# Designing a minibinder for dCTP deaminase

The target is dCTP deaminase from Thermococci.

Target sequence: MMLPDWKIRKEILIEPFSEESLQPAGYDLRVGGEAYVNGKILDVKDSGGVTIPPKTYALVLTLERIKLPDDVMGDMKLRSSLAREGLIGSFAWVDPGWDGNLTLALFNASNESVELKYGERFVQIAFIRLEGPAKNPYRGNYQGSKHLALSKRKR

Starting binder sequence: QEIDPAEFVRNGSPEEIDRFLQELAENGEIDRLAEFMAEFYQYVKEANARGEGDFERDEQVFAAFMRYFHFQFYGRFPSQQEMDRYLEQFREMQ

Modelled complex:
Amino acid sequence: MMLPDWKIRKEILIEPFSEESLQPAGYDLRVGGEAYVNGKILDVKDSGGVTIPPKTYALVLTLERIKLPDDVMGDMKLRSSLAREGLIGSFAWVDPGWDGNLTLALFNASNESVELKYGERFVQIAFIRLEGPAKNPYRGNYQGSKHLALSKRKR
Amino acid sequence: QEIDPAEFVRNGSPEEIDRFLQELAENGEIDRLAEFMAEFYQYVKEANARGEGDFERDEQVFAAFMRYFHFQFYGRFPSQQEMDRYLEQFREMQ
């Protein structure tokens, strides 16, 4: 069951919380302070944004920390305006029990650069109630993450 | 032997493309995978503009790209539900 806005506000820790981001059945996550593009970790807050060149992948940190109960998972969708600019999002589900900022993978499939501004809403997350608490909620290495998490695939 | 990304994504079967992308992913060649993905996206845009293309084949090819792209970032293949989300993105791009 998808959580409506009043349950999201009551039951999901979202920090910092933006009233503008709250939607009837989701929350619009914003571009945070860190990104990875072309082998470099960028300070997005200091520069005001991140530019993703054509045919390039990026990792972008969310501004928000979120903490999910053990009976709620997250499901993410790139905002349609960014999809129409040629961005493709690669988003895993957010496991029950997750606590931290999220690192989101994006690929610019277009022939033009795409700019994401610091604090821009770019991904909507829906929260889905499970039939009960997950038996094995998230307890992985990224629990409590506040910073960009690079690819898990080793070189 | 050098493979032309544009020719390969246009003419390859979904099975041939999947096998090749698996090799790229196993070797950690994410920049090469991104290159082929960009050429595929360009092919899809051109085909759509002409009213051409094989949607069933093209959706299968896109799914292969997202399977290995997901693996590169999350260390596992996407669930069916995660893949359904990727396919929604593909359909929105057309």
């Amino acid at each position: 069951m998808m959580l409506p806005d009043w349950k999201i506000r009551k039951e999901i820790l979202i920090e910092p919380f933006s009233e503008e981001s709250l939607q009837p059945a989701g929350y619009d996550l914003r571009v945070g302070g860190e990104a990875y593009v072309n082998g470099k970790i960028l300070d997005v807050k200091d520069s005001g944004g991140v530019t993703i060149p054509p045919k390039t992948y990026a990792l972008v940190l969310t501004l928000e920390r979120i903490k999910l109960p053990d009976d709620v998972m997250g499901d993410m969708k790139l905002r349609s305006s960014l999809a129409r600019e040629g961005l493709i999002g690669s988003f895993a589900w957010v496991d029950p029990g997750w606590d931290g900022n999220l690192t989101l993978a994006l690929f610019n499939a277009s022939n033009e650069s795409v700019e994401l501004k610091y604090g821009e809403r770019f991904v909507q997350i829906a929260f889905i109630r499970l039939e009960g608490p997950a038996k094995n909620p998230y307890r992985g290495n990224y629990q409590g993450s506040k910073h960009l998490a690079l690819s898990k695939r080793k070189r | 032997q050098e493979i032309d990304p544009a020719e390969f994504v246009r003419n390859g079967s979904p099975e041939e493309i999947d096998r090749f992308l698996q090799e790229l992913a196993e070797n950690g060649e994410i920049d090469r995978l991104a290159e082929f993905m960009a050429e595929f996206y360009q092919y899809v845009k051109e085909a759509n503009a002409r009213g051409e293309g094989d949607f069933e084949r093209d959706e299968q090819v896109f799914a292969a790209f997202m399977r290995y792209f997901h693996f590169q970032f999350y260390g596992r293949f996407p669930s069916q539900q995660e893949m359904d989300r990727y396919l929604e993105q593909f359909r929105e791009m057309q």

Every structure and binding outcome described here is a computed prediction, not a measurement.

## Target Y57 and the stretch from I88 to W93

Does the binder's D31I variant hold the target more tightly?

Result: Seemingly not; its predicted grip loosens greatly. Binder D31, in helix 3, only grazes target Y57, yet with isoleucine the binder cannot be placed reliably. So light a contact does not explain the loss.

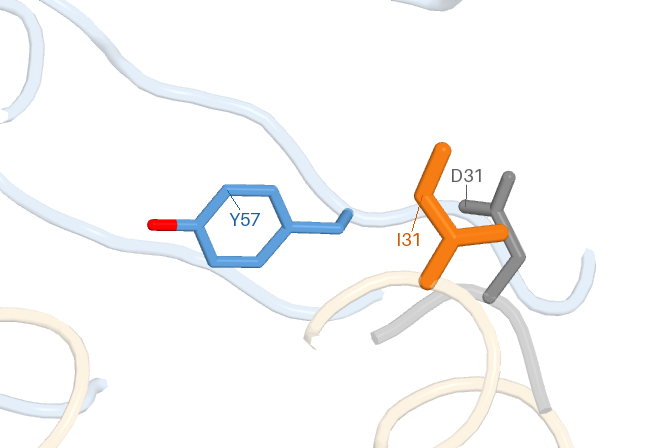
Binder D31I beside target Y57, with the old side chain gray, the new one orange and the target blue. The close-ups each come from a single predicted structure, whose polar contacts are dashed; the text goes by what most predictions agree on, which may be fewer bonds.

How does E82I affect binding strength?

Result: Predicted strength decreases. Binder E82, in helix 5, rests against target W93 and hydrogen-bonds to its backbone. Isoleucine touches target A92 and W93 but cannot supply that bond, which probably matters. Binder E39 also loses its salt bridge to target K55.

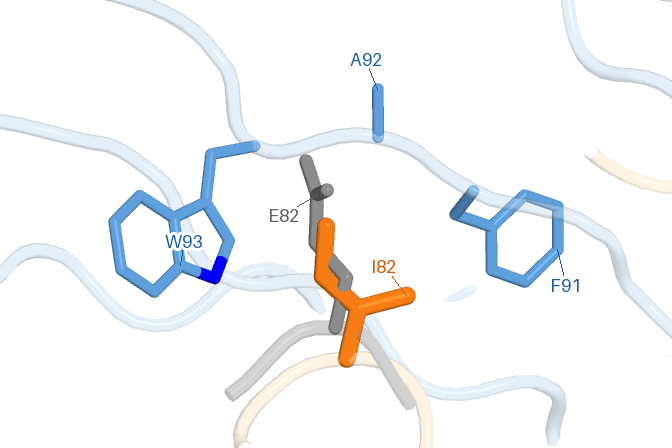
Binder E82I with target F91, A92 and W93.

Does Y86E cost any binding?

Result: Yes, a large loss is predicted. Binder Y86, in helix 5, lies against target S90 and hydrogen-bonds to it and to the backbone of target F91. Glutamate leaves no dependable bound arrangement, perhaps because burying a negative charge here is costly.

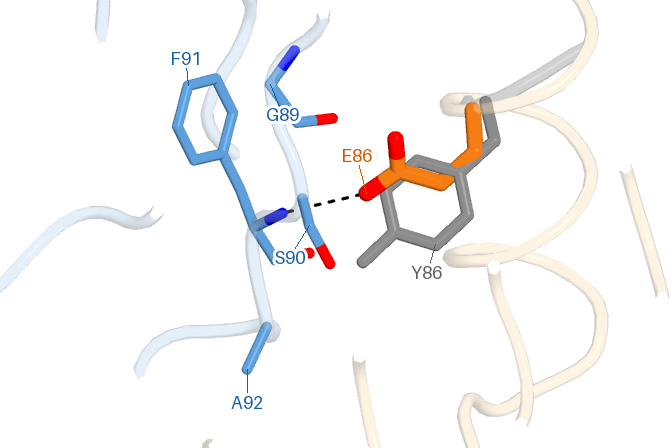
Binder Y86E with target G89, S90, F91 and A92.

Is the M66L variant expected to keep, gain or lose binding?

Result: It is likely to lose binding. Binder M66, in helix 4, contacts target I88 and S90, whereas leucine only brushes I88. Methionine's long, flexible chain may reach where a branched one cannot.

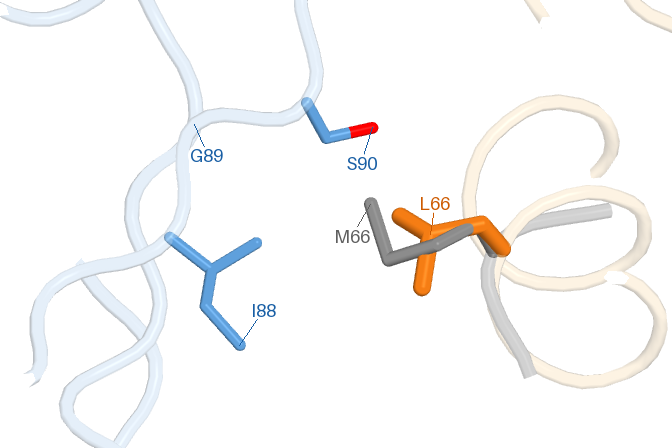
Binder M66L with target I88, G89 and S90.

Before Y74V goes on an order sheet, does it hurt binding?

Result: Yes, modelled binding suffers. Binder Y74, in helix 4, covers target S90, F91 and A92 and hydrogen-bonds to the S90 backbone. With valine, which presumably can do neither job, the binder's placement is uncertain. The starting design remains the running best.

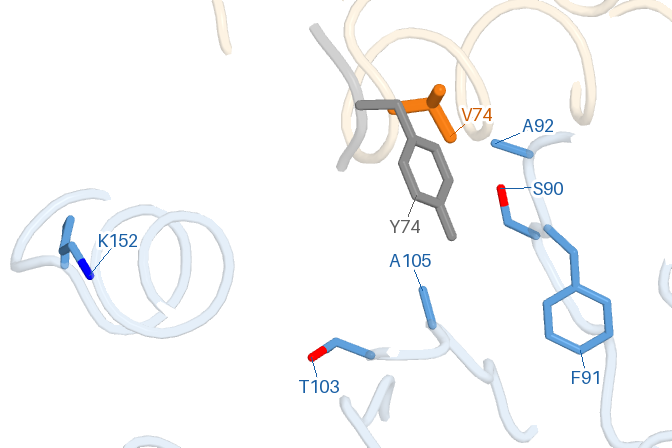
Binder Y74V with nearby target residues, including S90, F91 and A92.

## Binder helices 3 and 5

Does the M93I variant grip the target more tightly?

Result: Seemingly not; its predicted grip stays similar, and it is not kept. Binder M93, in helix 5, has no steady partner, and isoleucine just grazes target I88. Some helix 3 contacts disappear without evident cost.

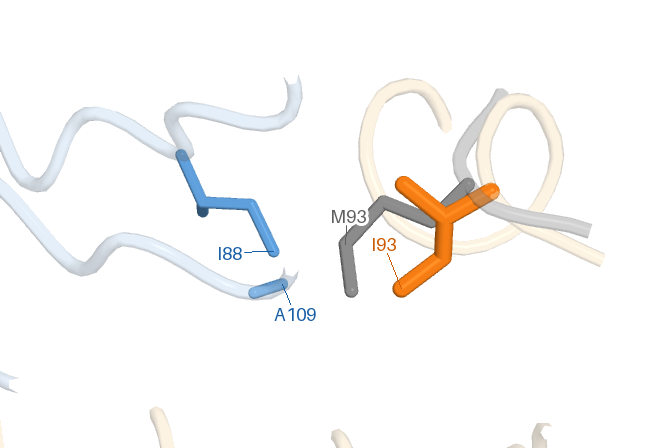
Binder M93I near target I88 and A109, with the old binder overlaid on the new pose.

What is the impact of A38G on binding strength?

Result: Computed strength increases, and this variant becomes the running best. Binder A38, in helix 3, presses against target K55, while glycine lightly touches target K55, F107 and A109. Removing the methyl group may let the helix settle more comfortably, despite glycine's usual cost to helix stability.

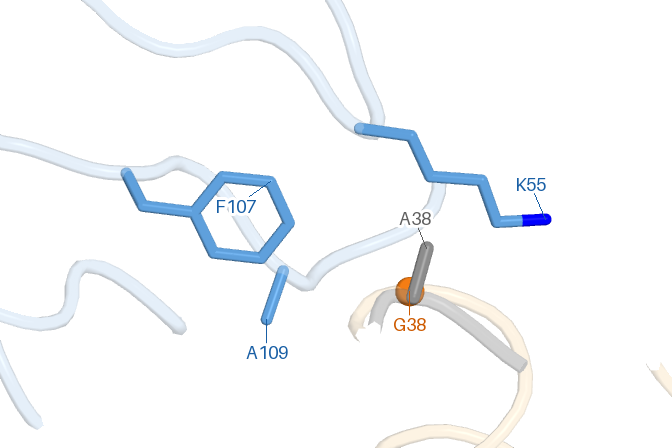
Binder A38G with target K55, F107 and A109.

Does adding A34L cost anything in binding?

Result: No cost is predicted; binding holds, and the running best stands. Binder A34, in helix 3, contacts target F107. Leucine also reaches target Y57, but binder I30 loses its own contact there, so the changes may cancel.

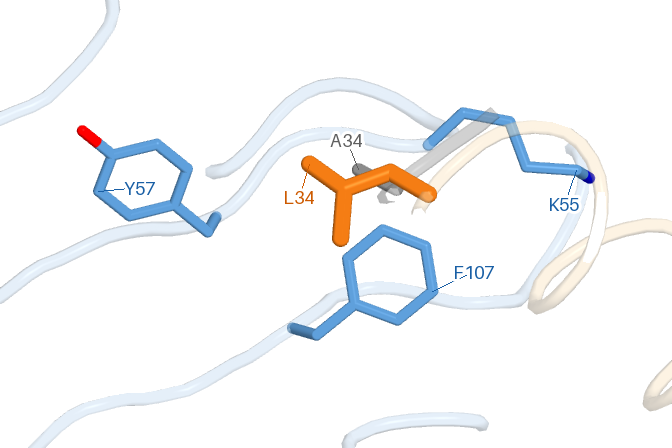
Binder A34L with target K55, Y57 and F107.

Should a variant combining E39W and E82F keep, gain or lose binding?

Result: It is expected to lose a great deal. Binder W39 leans on target K55 where E39 formed a salt bridge. Binder F82 meets target A92 and W93 but lacks glutamate's backbone hydrogen bond. Aromatic bulk seems a poor replacement for these polar links, though neither substitution can be blamed alone.

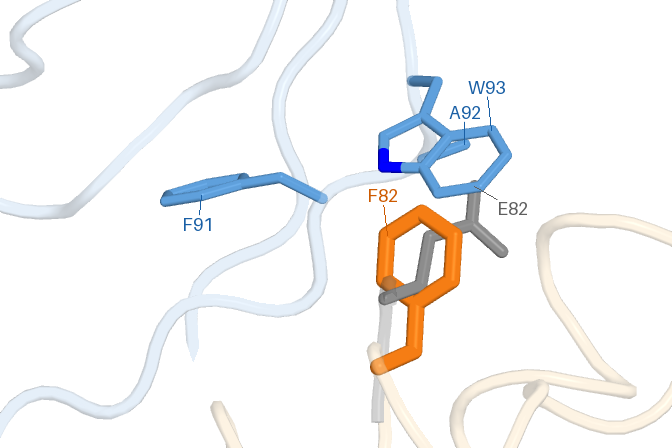
Binder E82F with target F91, A92 and W93.

Would E92A hurt binding?

Result: Yes, predicted binding suffers. Binder E92, in helix 5, forms a salt bridge with target K77, while alanine makes no lasting contact. The charge pair appears to secure this end of the helix.

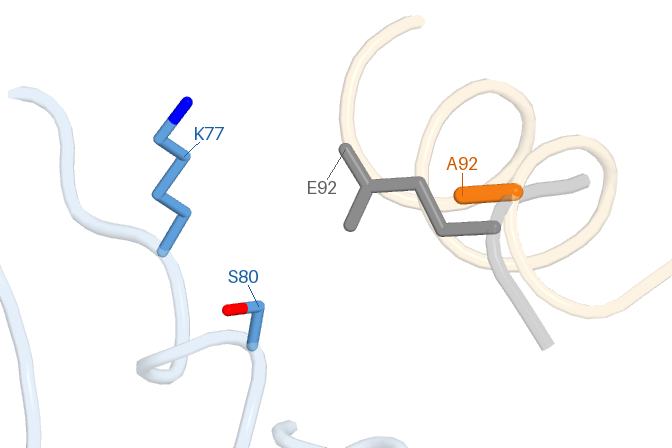
Binder E92A with target K77 and S80.

Does the M37L variant hold on more tightly?

Result: Seemingly yes; the modelled grip tightens, and M37L joins A38G in the running best. In helix 3, binder M37 contacts target F107, while leucine contacts both target I88 and F107. Its branched shape may fit this hydrophobic patch better. Binder Q42 also gains a hydrogen bond to the backbone of target A109.

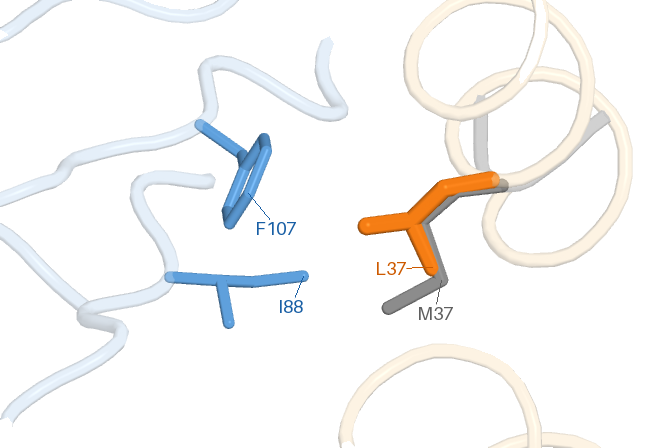
Binder M37L with target I88 and F107.

## Target S151, S90 and the patch around W93

How does Q72T affect binding strength?

Result: Predicted strength is essentially unaffected, and Q72 stays. Both residues at this binder position in helix 4 hydrogen-bond to target S151 through their backbone, which probably explains the tolerance.

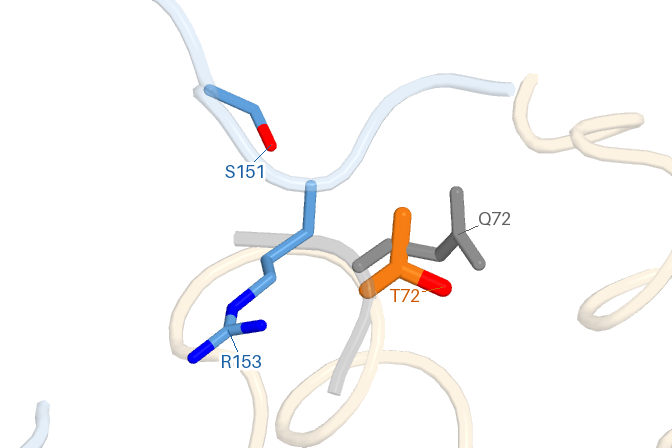
Binder Q72T with target S151 and R153.

Do N27W and Y86I together cost any binding?

Result: No; computed binding holds, but the pair is not carried forward. Binder position 27, in helix 2, has no steady target contact with either residue. Binder I86 gives up tyrosine's hydrogen bonds and merely skims target G89. Unless W27 compensates, those bonds seem dispensable, suggesting that charge is the trouble with Y86E.

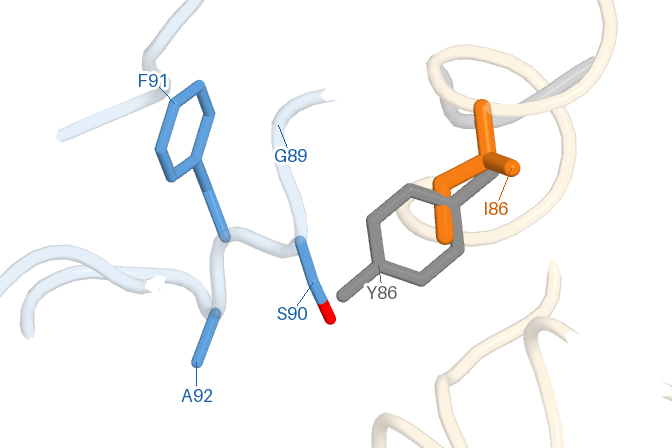
Binder Y86I with target G89, S90, F91 and A92.

Is the variant with A34N and Q81F expected to keep, gain or lose binding?

Result: A gain is expected, and both substitutions enter the running best. Binder Q81, in helix 5, touches only target W93, whereas phenylalanine spreads across target M73, D75, W93 and I128. Binder position 34, which now contacts target T56, meets target F107 as asparagine. The ring's broad, mostly hydrophobic contact is a plausible cause, but neither substitution is tested alone.

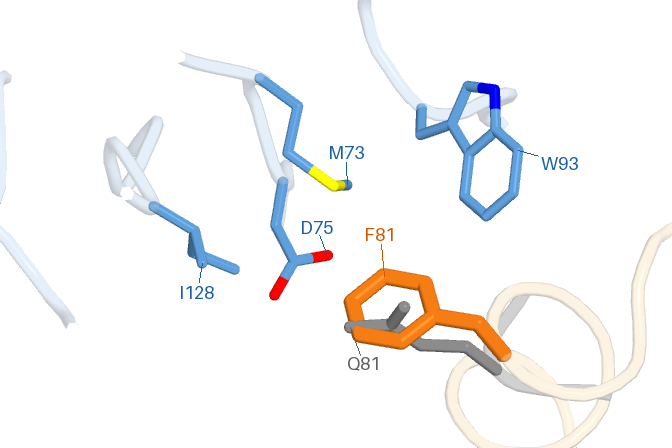
Binder Q81F with target M73, D75, W93 and I128.

## The surface around target I88 and A109

Would Y41H harm binding?

Result: Yes, predicted binding suffers badly. Binder Y41, in helix 3, sits against target A109. Histidine keeps that contact and adds target S110, while binder Q42 loses its hydrogen bond to the A109 backbone. The smaller, more polar ring may fit poorly, though the contacts hardly explain so large a drop.

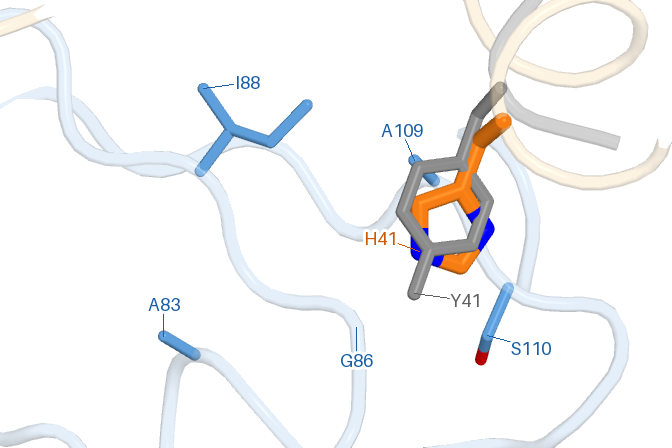
Binder Y41H with target A83, G86, I88, A109 and S110.

Does the M66I variant hold the target more tightly?

Result: Seemingly not; its modelled grip loosens sharply. Binder M66 nestles against target I88, which isoleucine scarcely reaches, and binder Q42 again loses its bond to target A109. As with leucine, a shorter, branched chain seems unable to replace methionine.

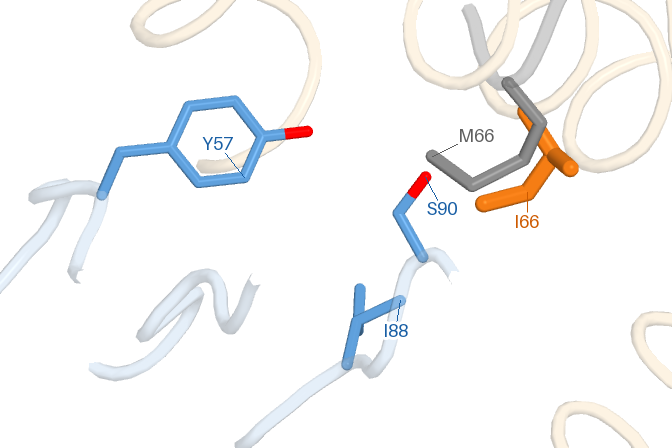
Binder M66I with target Y57, I88 and S90.

What do G38A and E39P together do to binding strength?

Result: Predicted strength decreases, and the running best stands. Binder A38 presses on target K55 and F107, where glycine makes only light contact, and binder P39 loses glutamate's faint touch on K55. Reversing a favorable substitution may contribute, as may proline's tendency to disrupt helices, but this variant cannot separate them.

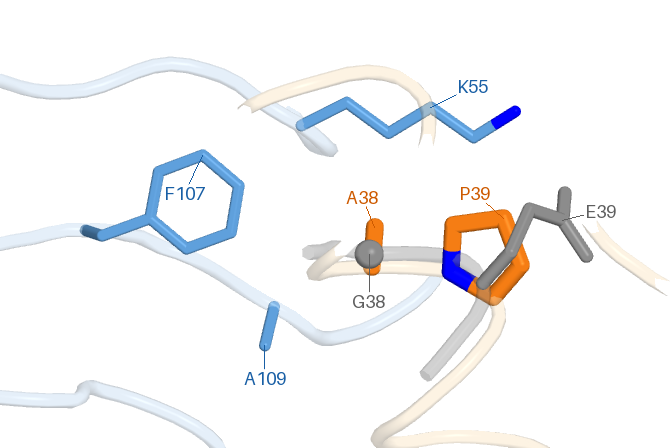
Binder G38A and E39P with target K55, F107 and A109.

## The whole interface

The overall best design carries A34N, M37L, A38G and Q81F, and is predicted to bind far better than the starting design.

Final binder sequence: QEIDPAEFVRNGSPEEIDRFLQELAENGEIDRLNEFLGEFYQYVKEANARGEGDFERDEQVFAAFMRYFHFQFYGRFPSQFEMDRYLEQFREMQ

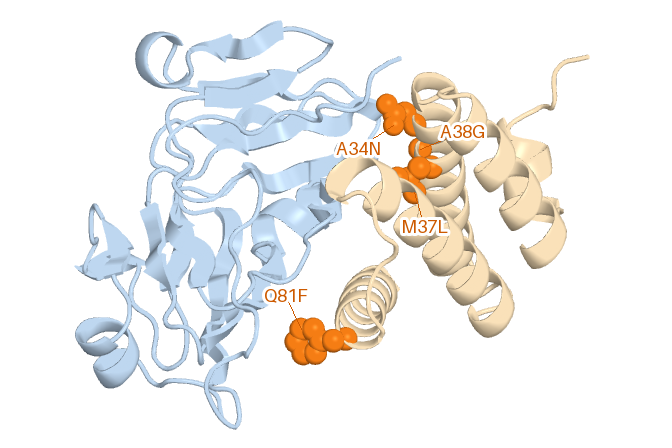
The final complex, with the target pale blue, the binder pale orange and side chains that differ from the start as orange spheres.

The predictions favor a closely fitted hydrophobic face across target Y57, I88, F107 and A109. On binder helix 3, that means leucine at 37, glycine at 38 and tyrosine at 41. On helix 4, it means flexible M66 and aromatic Y74, which also hydrogen-bonds to the backbone of target S90. Binder F62, F69 and F73 line this face too, though no variant tests them.

On binder helix 5, the predictions favor glutamates at 82 and 92, for the backbone of target W93 and the charge of target K77 respectively. Binder F81, favored in combination with N34, covers the patch beside target W93. Binder position 86 accepts tyrosine or, alongside N27W, isoleucine.

The changes to avoid in the binder, according to the predictions, are branched residues at 66, valine at 74, glutamate at 86, histidine at 41, isoleucine at 31, nonpolar replacements for E82 or E92, and possibly proline at 39.